# A nanobody at the surface of FliS

The target, the flagellar secretion chaperone FliS from Zymomonas: MSYAPFSRAAARYRDVDLDSKVMNATPHGLISLLYEELIREFNVYRSALEQQDRERRYTAQQKIFNIIGNLESSLNFEKGGDVARSLFHSYAYIRQRFAQTLRTLDPEPLTEARKAVAELLSAWNEIGSQ

The starting nanobody: QLQLVESGGGLVQAGGSLRLSCTASGSSYLMGWFRQGPGKEREFVAVINLVGGRTYYVDSVKGRFTISRDNAKNTLYLQMNSLKSEDTAVYYCAARVVRLSTYEDYWGKGTRVTVSS

Backbone model:
Amino acid sequence: MSYAPFSRAAARYRDVDLDSKVMNATPHGLISLLYEELIREFNVYRSALEQQDRERRYTAQQKIFNIIGNLESSLNFEKGGDVARSLFHSYAYIRQRFAQTLRTLDPEPLTEARKAVAELLSAWNEIGSQ
Amino acid sequence: QLQLVESGGGLVQAGGSLRLSCTASGSSYLMGWFRQGPGKEREFVAVINLVGGRTYYVDSVKGRFTISRDNAKNTLYLQMNSLKSEDTAVYYCAARVVRLSTYEDYWGKGTRVTVSS
Repeated sequence: MSYAPFSRAAARYRDVDLDSKVMNATPHGLISLLYEELIREFNVYRSALEQQDRERRYTAQQKIFNIIGNLESSLNFEKGGDVARSLFHSYAYIRQRFAQTLRTLDPEPLTEARKAVAELLSAWNEIGSQ
Repeated sequence: QLQLVESGGGLVQAGGSLRLSCTASGSSYLMGWFRQGPGKEREFVAVINLVGGRTYYVDSVKGRFTISRDNAKNTLYLQMNSLKSEDTAVYYCAARVVRLSTYEDYWGKGTRVTVSS
């Protein structure tokens, strides 16, 4: 299986579906989009927590863990060196702080996690501009 | 290395339904189904991105097939309704994992679907 089948799918649908940013992103761009989406889902989770909307909160929680999992899966310690190790520690911190909000329903650890993601996004975009 | 294991294939009568599952050993941002019919090249069937949850289908299956996922179980599904003989194929689960500077694509070993008339 040597051909890149998702690239063919993306090319096929570009002219038909202009909202396919994720399908067409570079790897660097996709990681930026994952950080942005994570921040967005943290905001959704916090709003659902404040409104005592359990179903919406659970849905946001599942999306958050999925995004964090994708970010963790993006790391390759054999090839990534110090950057991969630094990101690994950052993702572990983010996951731990969000997990604390899950257990206690206290929004403060989630706010700390969101701030960490915002800092990662800023640093990540600066690397991509070089 | 991401592992993908498909299940749910089998023999089904035309007009029938079948649900395929694909369990992944880890998370990925893009998952999809591809199929290879007898004597044909592997073709795209459906894809779901895990950012925003958007789905895309090849025209020949629109309205009949539904791709979905269970994020908690890292499991991808393909619900196939109103099956036709031309849907006979080996169905492959595929995933794209983002790395820091590249993408990596992974394939399952496939599950056979045979639609009899």

The site includes target P5, F6 and Y13 near the N-terminus, a largely hydrophobic patch from V22 to L34, and a more polar stretch around N66, N70 and S74. Numbering is sequential along each chain and follows no antibody scheme.

All structures and changes in binding described here are computed predictions rather than measurements. Every mutation is in the binder, and each variant is built from and compared with the baseline, the best design so far.

## CDR3 and the surrounding contacts

What follows from L50→Q with L100→I, when binder L50 rests on target N66 and binder L100 on target L75 and L87?

The variant ranks lower and is set aside. It has no reliable modelled pose, so neither the added polarity at 50 nor the altered branching at 100 can be singled out.

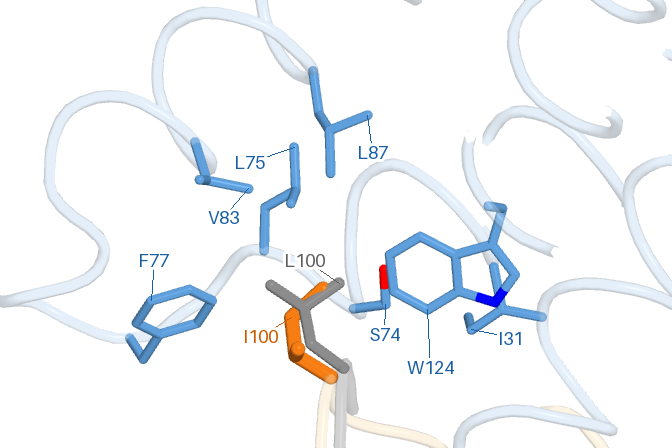
L100→I is shown with the old side chain gray, the new one orange and target residues, including L75, L87 and W124, blue. In every panel, a dashed line is a polar contact in that particular model; only those that persist from model to model count as bonds in the text.

Binder R96 lies against target F6 and hydrogen-bonds to S7, while binder R99 touches target S74 and hydrogen-bonds to the S73 backbone. How does R96→Q with R99→L fare?

Predicted binding is weaker, so both arginines stay. The new contacts are uncertain, but the shorter, uncharged side chains may fail to replace those hydrogen bonds.

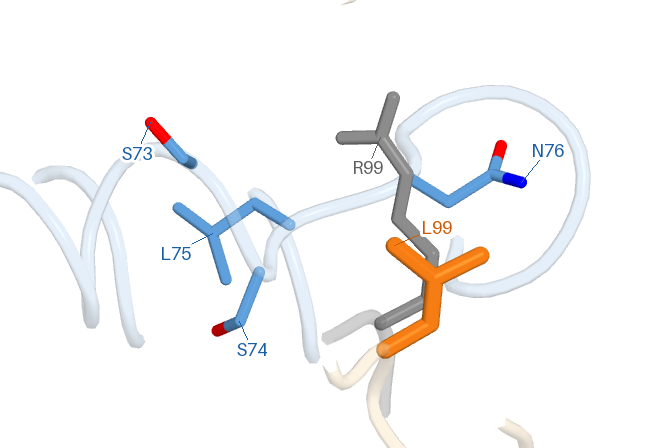
R99→L is shown beside target S73, S74, L75 and N76.

Suppose R99→L, at the contact with target S73 and S74, comes instead with V98→L, where valine meets target P27, L30 and I31. What happens?

This pair is inferior by the score and is dropped. No dependable structure emerges. A leucine side chain at 99 cannot hydrogen-bond, which could obscure any effect at 98.

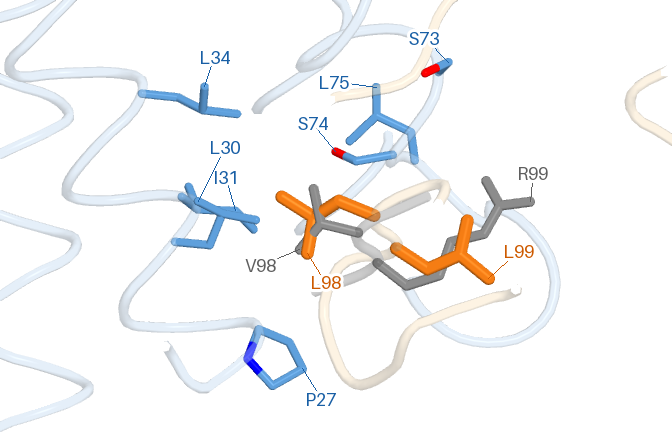
V98→L and R99→L appear with target P27, L30, I31, S73 and S74.

What does R96→N do alone, replacing the arginine that reaches target F6 and S7?

It is predicted to be damaging, and R96 remains. Although the pose is unresolved, asparagine is plausibly too short to lie along the aromatic ring as arginine does.

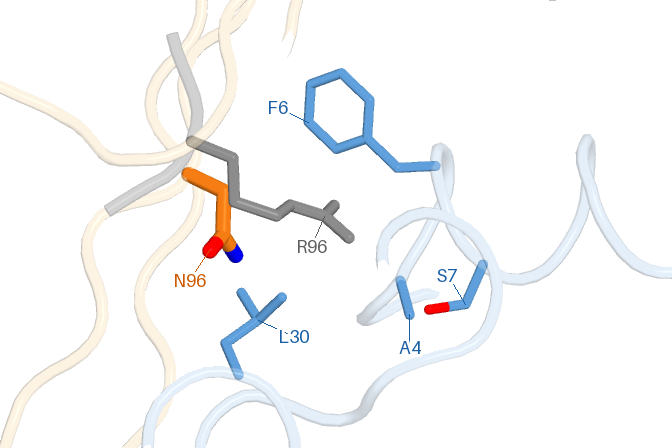
R96→N is shown near target A4, F6 and S7.

Binder D105 touches target P5, beside the F6 and S7 contacts of binder R96. How does R96→G with D105→E compare?

It ranks below the baseline, which stands. With no trustworthy pose, the glutamate's role is unknown, but the result fits a preference for a long side chain at 96.

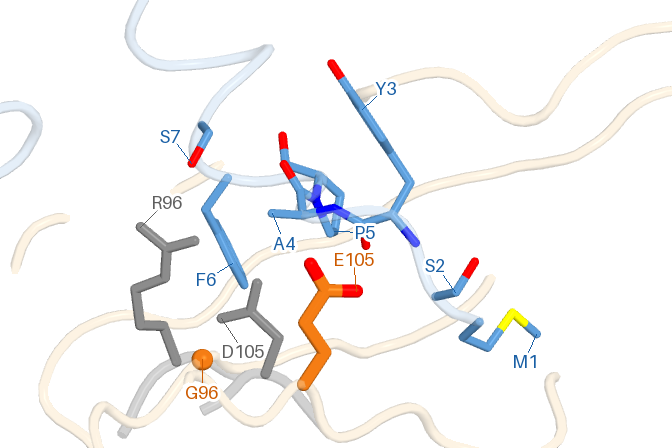
D105→E and R96→G, laid onto the earlier design's pose, appear near target P5, F6 and S7.

What is the effect of V98→P, at the binder's contact with target P27, L30 and I31?

Predicted binding weakens, and valine is retained. The model cannot place this variant with confidence. Proline restricts the backbone and removes its amide hydrogen, so it may distort CDR3.

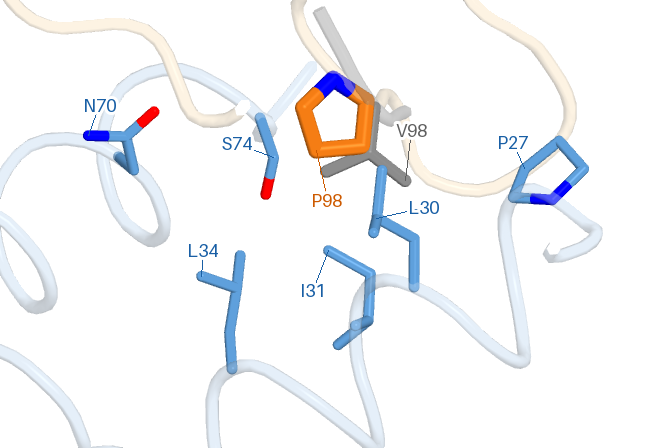
V98→P is shown among target P27, L30, I31 and L34.

## The patch around target P27

Binder Y103 lies against target T26, P27 and L30 and hydrogen-bonds to the backbone of A25 and T26. What comes of Y103→A?

The alanine variant is inferior by the score and is not kept. Its pose is uncertain, but removing both ring and hydroxyl probably leaves this patch poorly covered.

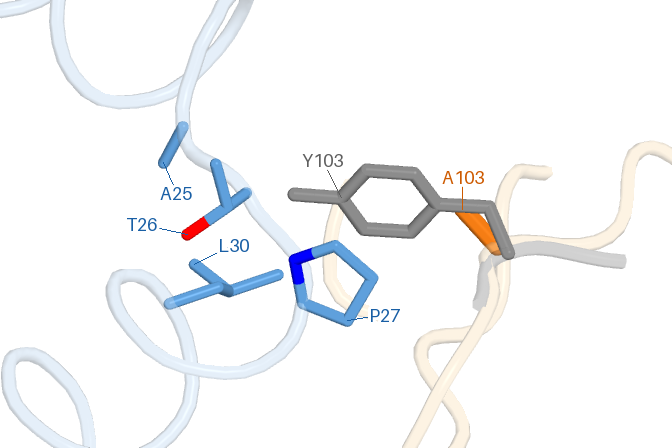
Y103→A is shown facing target A25, T26, P27 and L30.

What about Y103→F, which keeps the ring that meets target P27 and removes the hydroxyl?

Predicted binding is far stronger, and this becomes the baseline. F103 contacts target A25, T26, P27 and L30 without the hydrogen bonds, while binder L100 loses touch with target L87. A plain ring may fit more comfortably here: burying a hydroxyl means stripping away its water, a cost that its hydrogen bonds do not always repay.

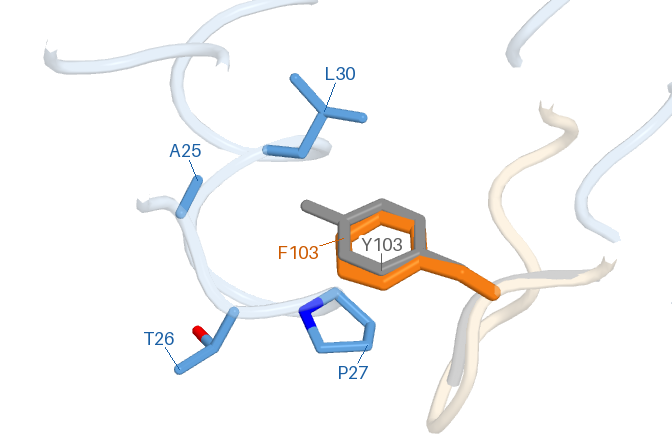
Y103→F is shown against target A25, T26, P27 and L30.

Binder V98 sits on target P27, L30 and I31, whereas binder S101 only grazes P27. Where does V98→M with S101→T rank?

Far lower, so neither mutation is kept. There is no reliable pose to explain why. Methionine may be too long for the patch, or the branched threonine may disturb the loop.

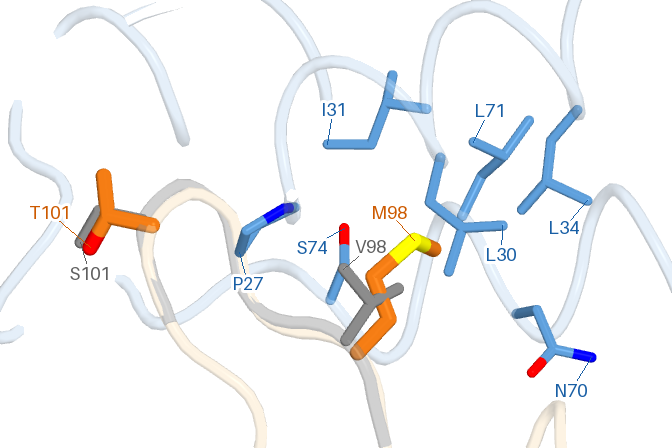
V98→M and S101→T appear with target P27, L30, I31 and L34.

The binder's own L30 touches target F6 and M23, and its F103 covers target A25, T26, P27 and L30. What results from L30→E with F103→Y?

Predicted binding is much weaker, and the baseline holds. The geometry is unresolved. Restoring tyrosine could account for the loss by itself, so the cost of a carboxylate beside target F6 remains unknown.

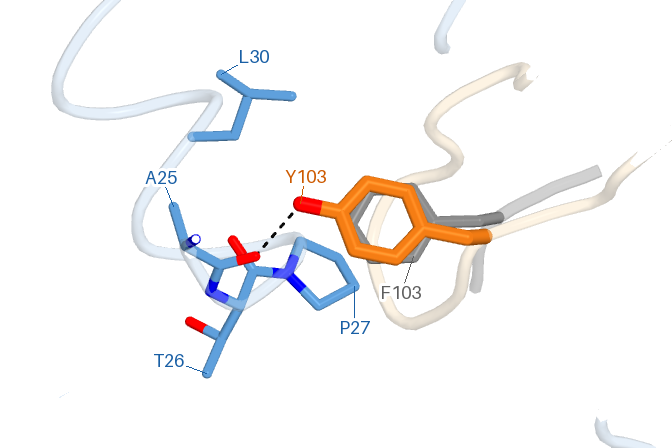
F103→Y is shown beside target A25, T26, P27 and L30.

How does V98→I with R99→L perform, given that valine meets target P27, L30 and I31 and arginine meets target S73 and S74?

The pair ranks lower and is discarded. I98 keeps valine's partners and L99 still touches target S74, but the hydrogen bond to S73 disappears, as does the contact of binder W107 with target Y3. The missing bond is a plausible cause.

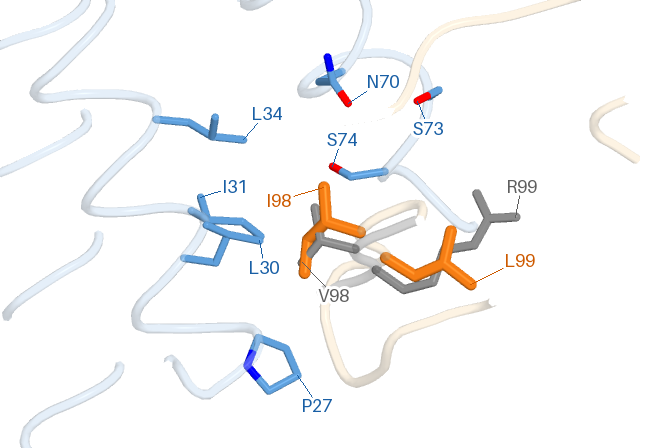
V98→I and R99→L appear with target P27, L30, I31, S73 and S74.

## CDR2 and its neighbours

In the baseline, binder V51 contacts target V22 and E37, and binder V98 contacts target P27, L30 and I31. What do V51→I and V98→L do together?

They are predicted to be advantageous, and both carry forward. I51 meets target V22 and L34, while L98 keeps valine's partners and adds target S74. Binder N49, L50 and R54 gain backbone-mediated hydrogen bonds with target D19, N66 and Y13, respectively. Binder S27 and R99 lose contact with target G69 and S74, and binder E41 loses a salt bridge to target R8.

Slightly larger aliphatic groups probably fill the hydrophobic patch better, though neither mutation earns separate credit. V98→L ranks lower when paired with R99→L in the starting design, so its context seems to matter.

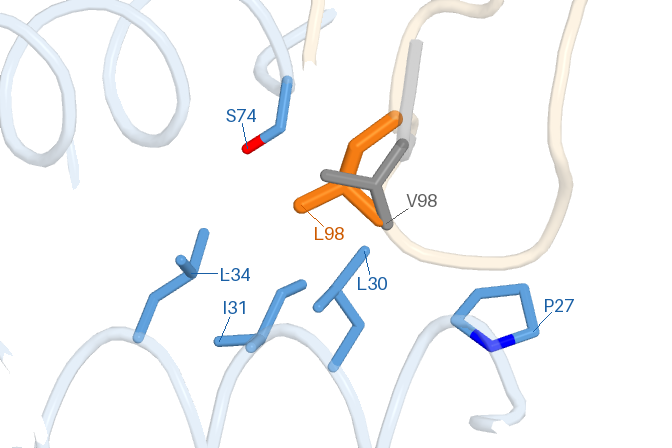
V98→L is shown among target P27, L30, I31, L34 and S74.

Binder V47 touches target F6 and A9, and binder G52 hardly reaches target L18 and D19. What is the outcome of V47→L with G52→T?

The variant is superior by the score and becomes the baseline. L47 rests on target F6, while T52 contacts L18 and D19 and hydrogen-bonds to the latter. Binder Y56 also gains a bond to D19. Meanwhile, binder N49 loses its bond to the D19 backbone and its contact with target V22, and binder R54 loses its bond to target Y13. A small hydroxyl-bearing side chain seems to suit the aspartate, though leucine may contribute too.

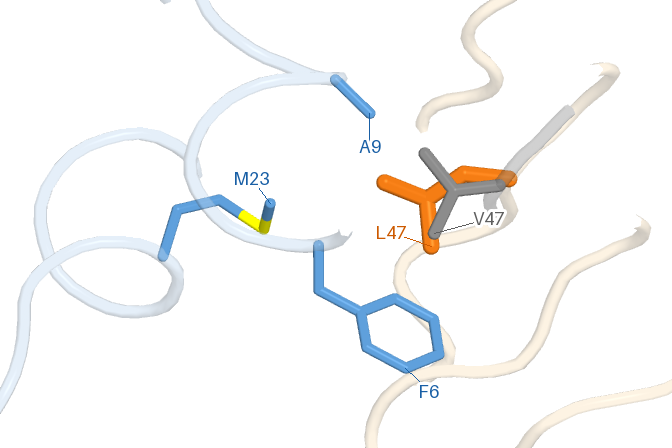
V47→L is shown near target F6, A9 and M23.

What if L47→V, at the contact with target F6, accompanies R99→L, at the contact with target S73 and S74?

Predicted binding is weaker, so L47 and R99 stay. V47 has no consistent target partner, and L99 touches target S74 without bonding to S73. Either loss could matter.

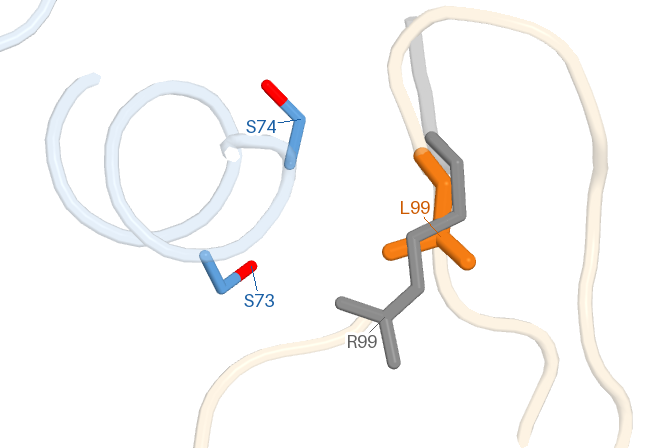
R99→L is shown next to target S73 and S74.

Binder T52 touches target L18 and hydrogen-bonds to D19, while binder S101 just brushes target P27. How does T52→W with S101→L fare?

It ranks lower and is not adopted. W52 lies against target V22, L30, L33, L34 and E37, hydrogen-bonding to E37, while L101 remains peripheral. Other gains include a salt bridge from binder R54 to target D19. However, binder S27 and S28 lose their contacts with target N70, and binder Y29 leaves target V22. The bulky indole may win its place at the expense of CDR1.

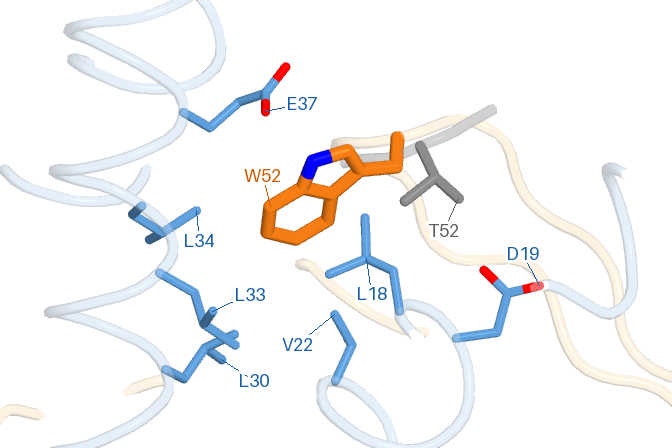
T52→W appears with target L18, D19, V22, L34 and E37.

## The surfaces near target F6, P27 and L75

What happens with L30→R, where the binder's leucine touches target F6 and M23?

The mutation is predicted to be tolerated, ranking about level, and the baseline keeps leucine. R30 contacts target M23 and hydrogen-bonds to its backbone but leaves F6. Binder F34 also loses target P5 and F6, and binder F44 loses target A9. The new bond may roughly offset the lost packing.

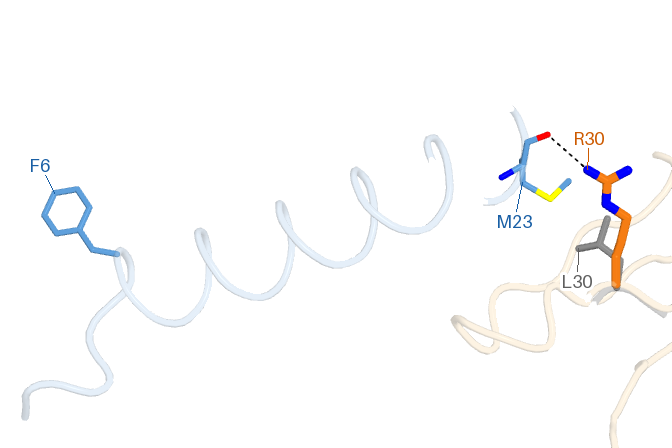
L30→R is shown beside target F6 and M23.

Binder S101 makes only glancing contact with target P27. What does S101→N do?

Predicted binding is essentially unchanged, and serine stays. Asparagine likewise skims P27, probably too lightly for the difference to matter.

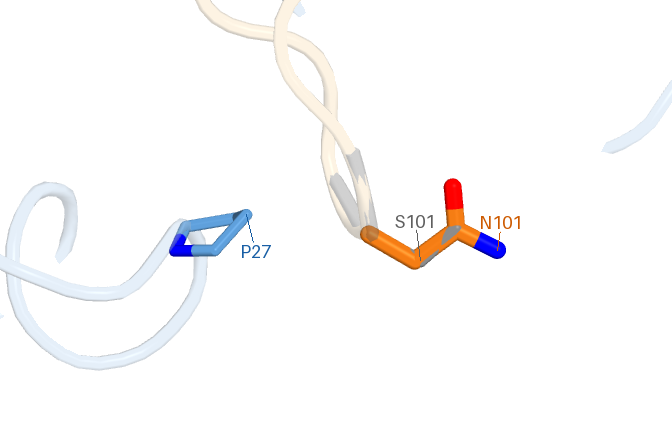
S101→N is shown near target P27.

Binder L47 rests on target F6. Binder L100 contacts target S74, L75 and L87 and shares a backbone hydrogen bond with S74. How does L47→H with L100→Y compare?

The pair is predicted to be damaging and is left out. H47 keeps F6 and hydrogen-bonds to target Y13. Y100 retains the backbone bond but lies against target N76, K79 and G80 instead. Binder A94 and D105 gain target P5, while binder F44 loses target A9. Leaving the two target leucines may be costly, as may placing polar histidine beside F6.

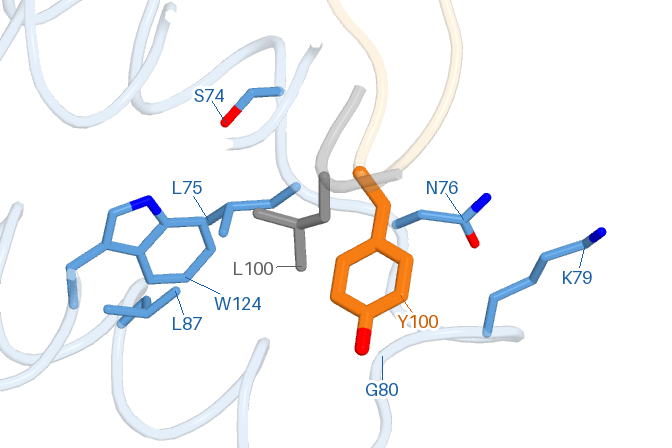
L100→Y appears with target S74, L75, N76, K79, G80 and L87.

## The whole interface

The best design carries V47→L, V51→I, G52→T, V98→L and Y103→F. It ranks far above the start, and its predicted interface is moderately confident.

Its sequence: QLQLVESGGGLVQAGGSLRLSCTASGSSYLMGWFRQGPGKEREFVALINLITGRTYYVDSVKGRFTISRDNAKNTLYLQMNSLKSEDTAVYYCAARVLRLSTFEDYWGKGTRVTVSS

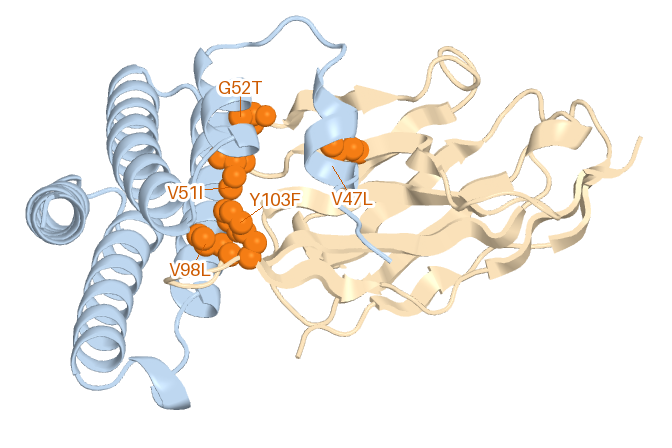
The final complex is shown with the target pale blue, the binder pale orange and the side chains that differ from the start as orange spheres.

The predictions favor hydrophobic cover for the target patch from V22 to L34. The clearest preference is phenylalanine at binder 103, over tyrosine or alanine. Binder I51 and L98 are favored as a pair, as are binder L47 against target F6 and the compact, polar T52 beside target D19.

They also favor keeping binder R96 along target F6. Less directly, they support binder R99 bonding to the target S73 backbone, binder L100 facing target L75 and L87, and CDR1 staying against target N70. Every variant with R99→L ranks lower, although that mutation is never tested alone.

The binder tolerates arginine at 30 and asparagine at 101 with no predicted gain. The mutations to avoid are proline at 98, shortening at 96 and loss of the ring at 103. Evidence from paired mutations also argues for caution with methionine at 98 and large aromatics at 52 or 100.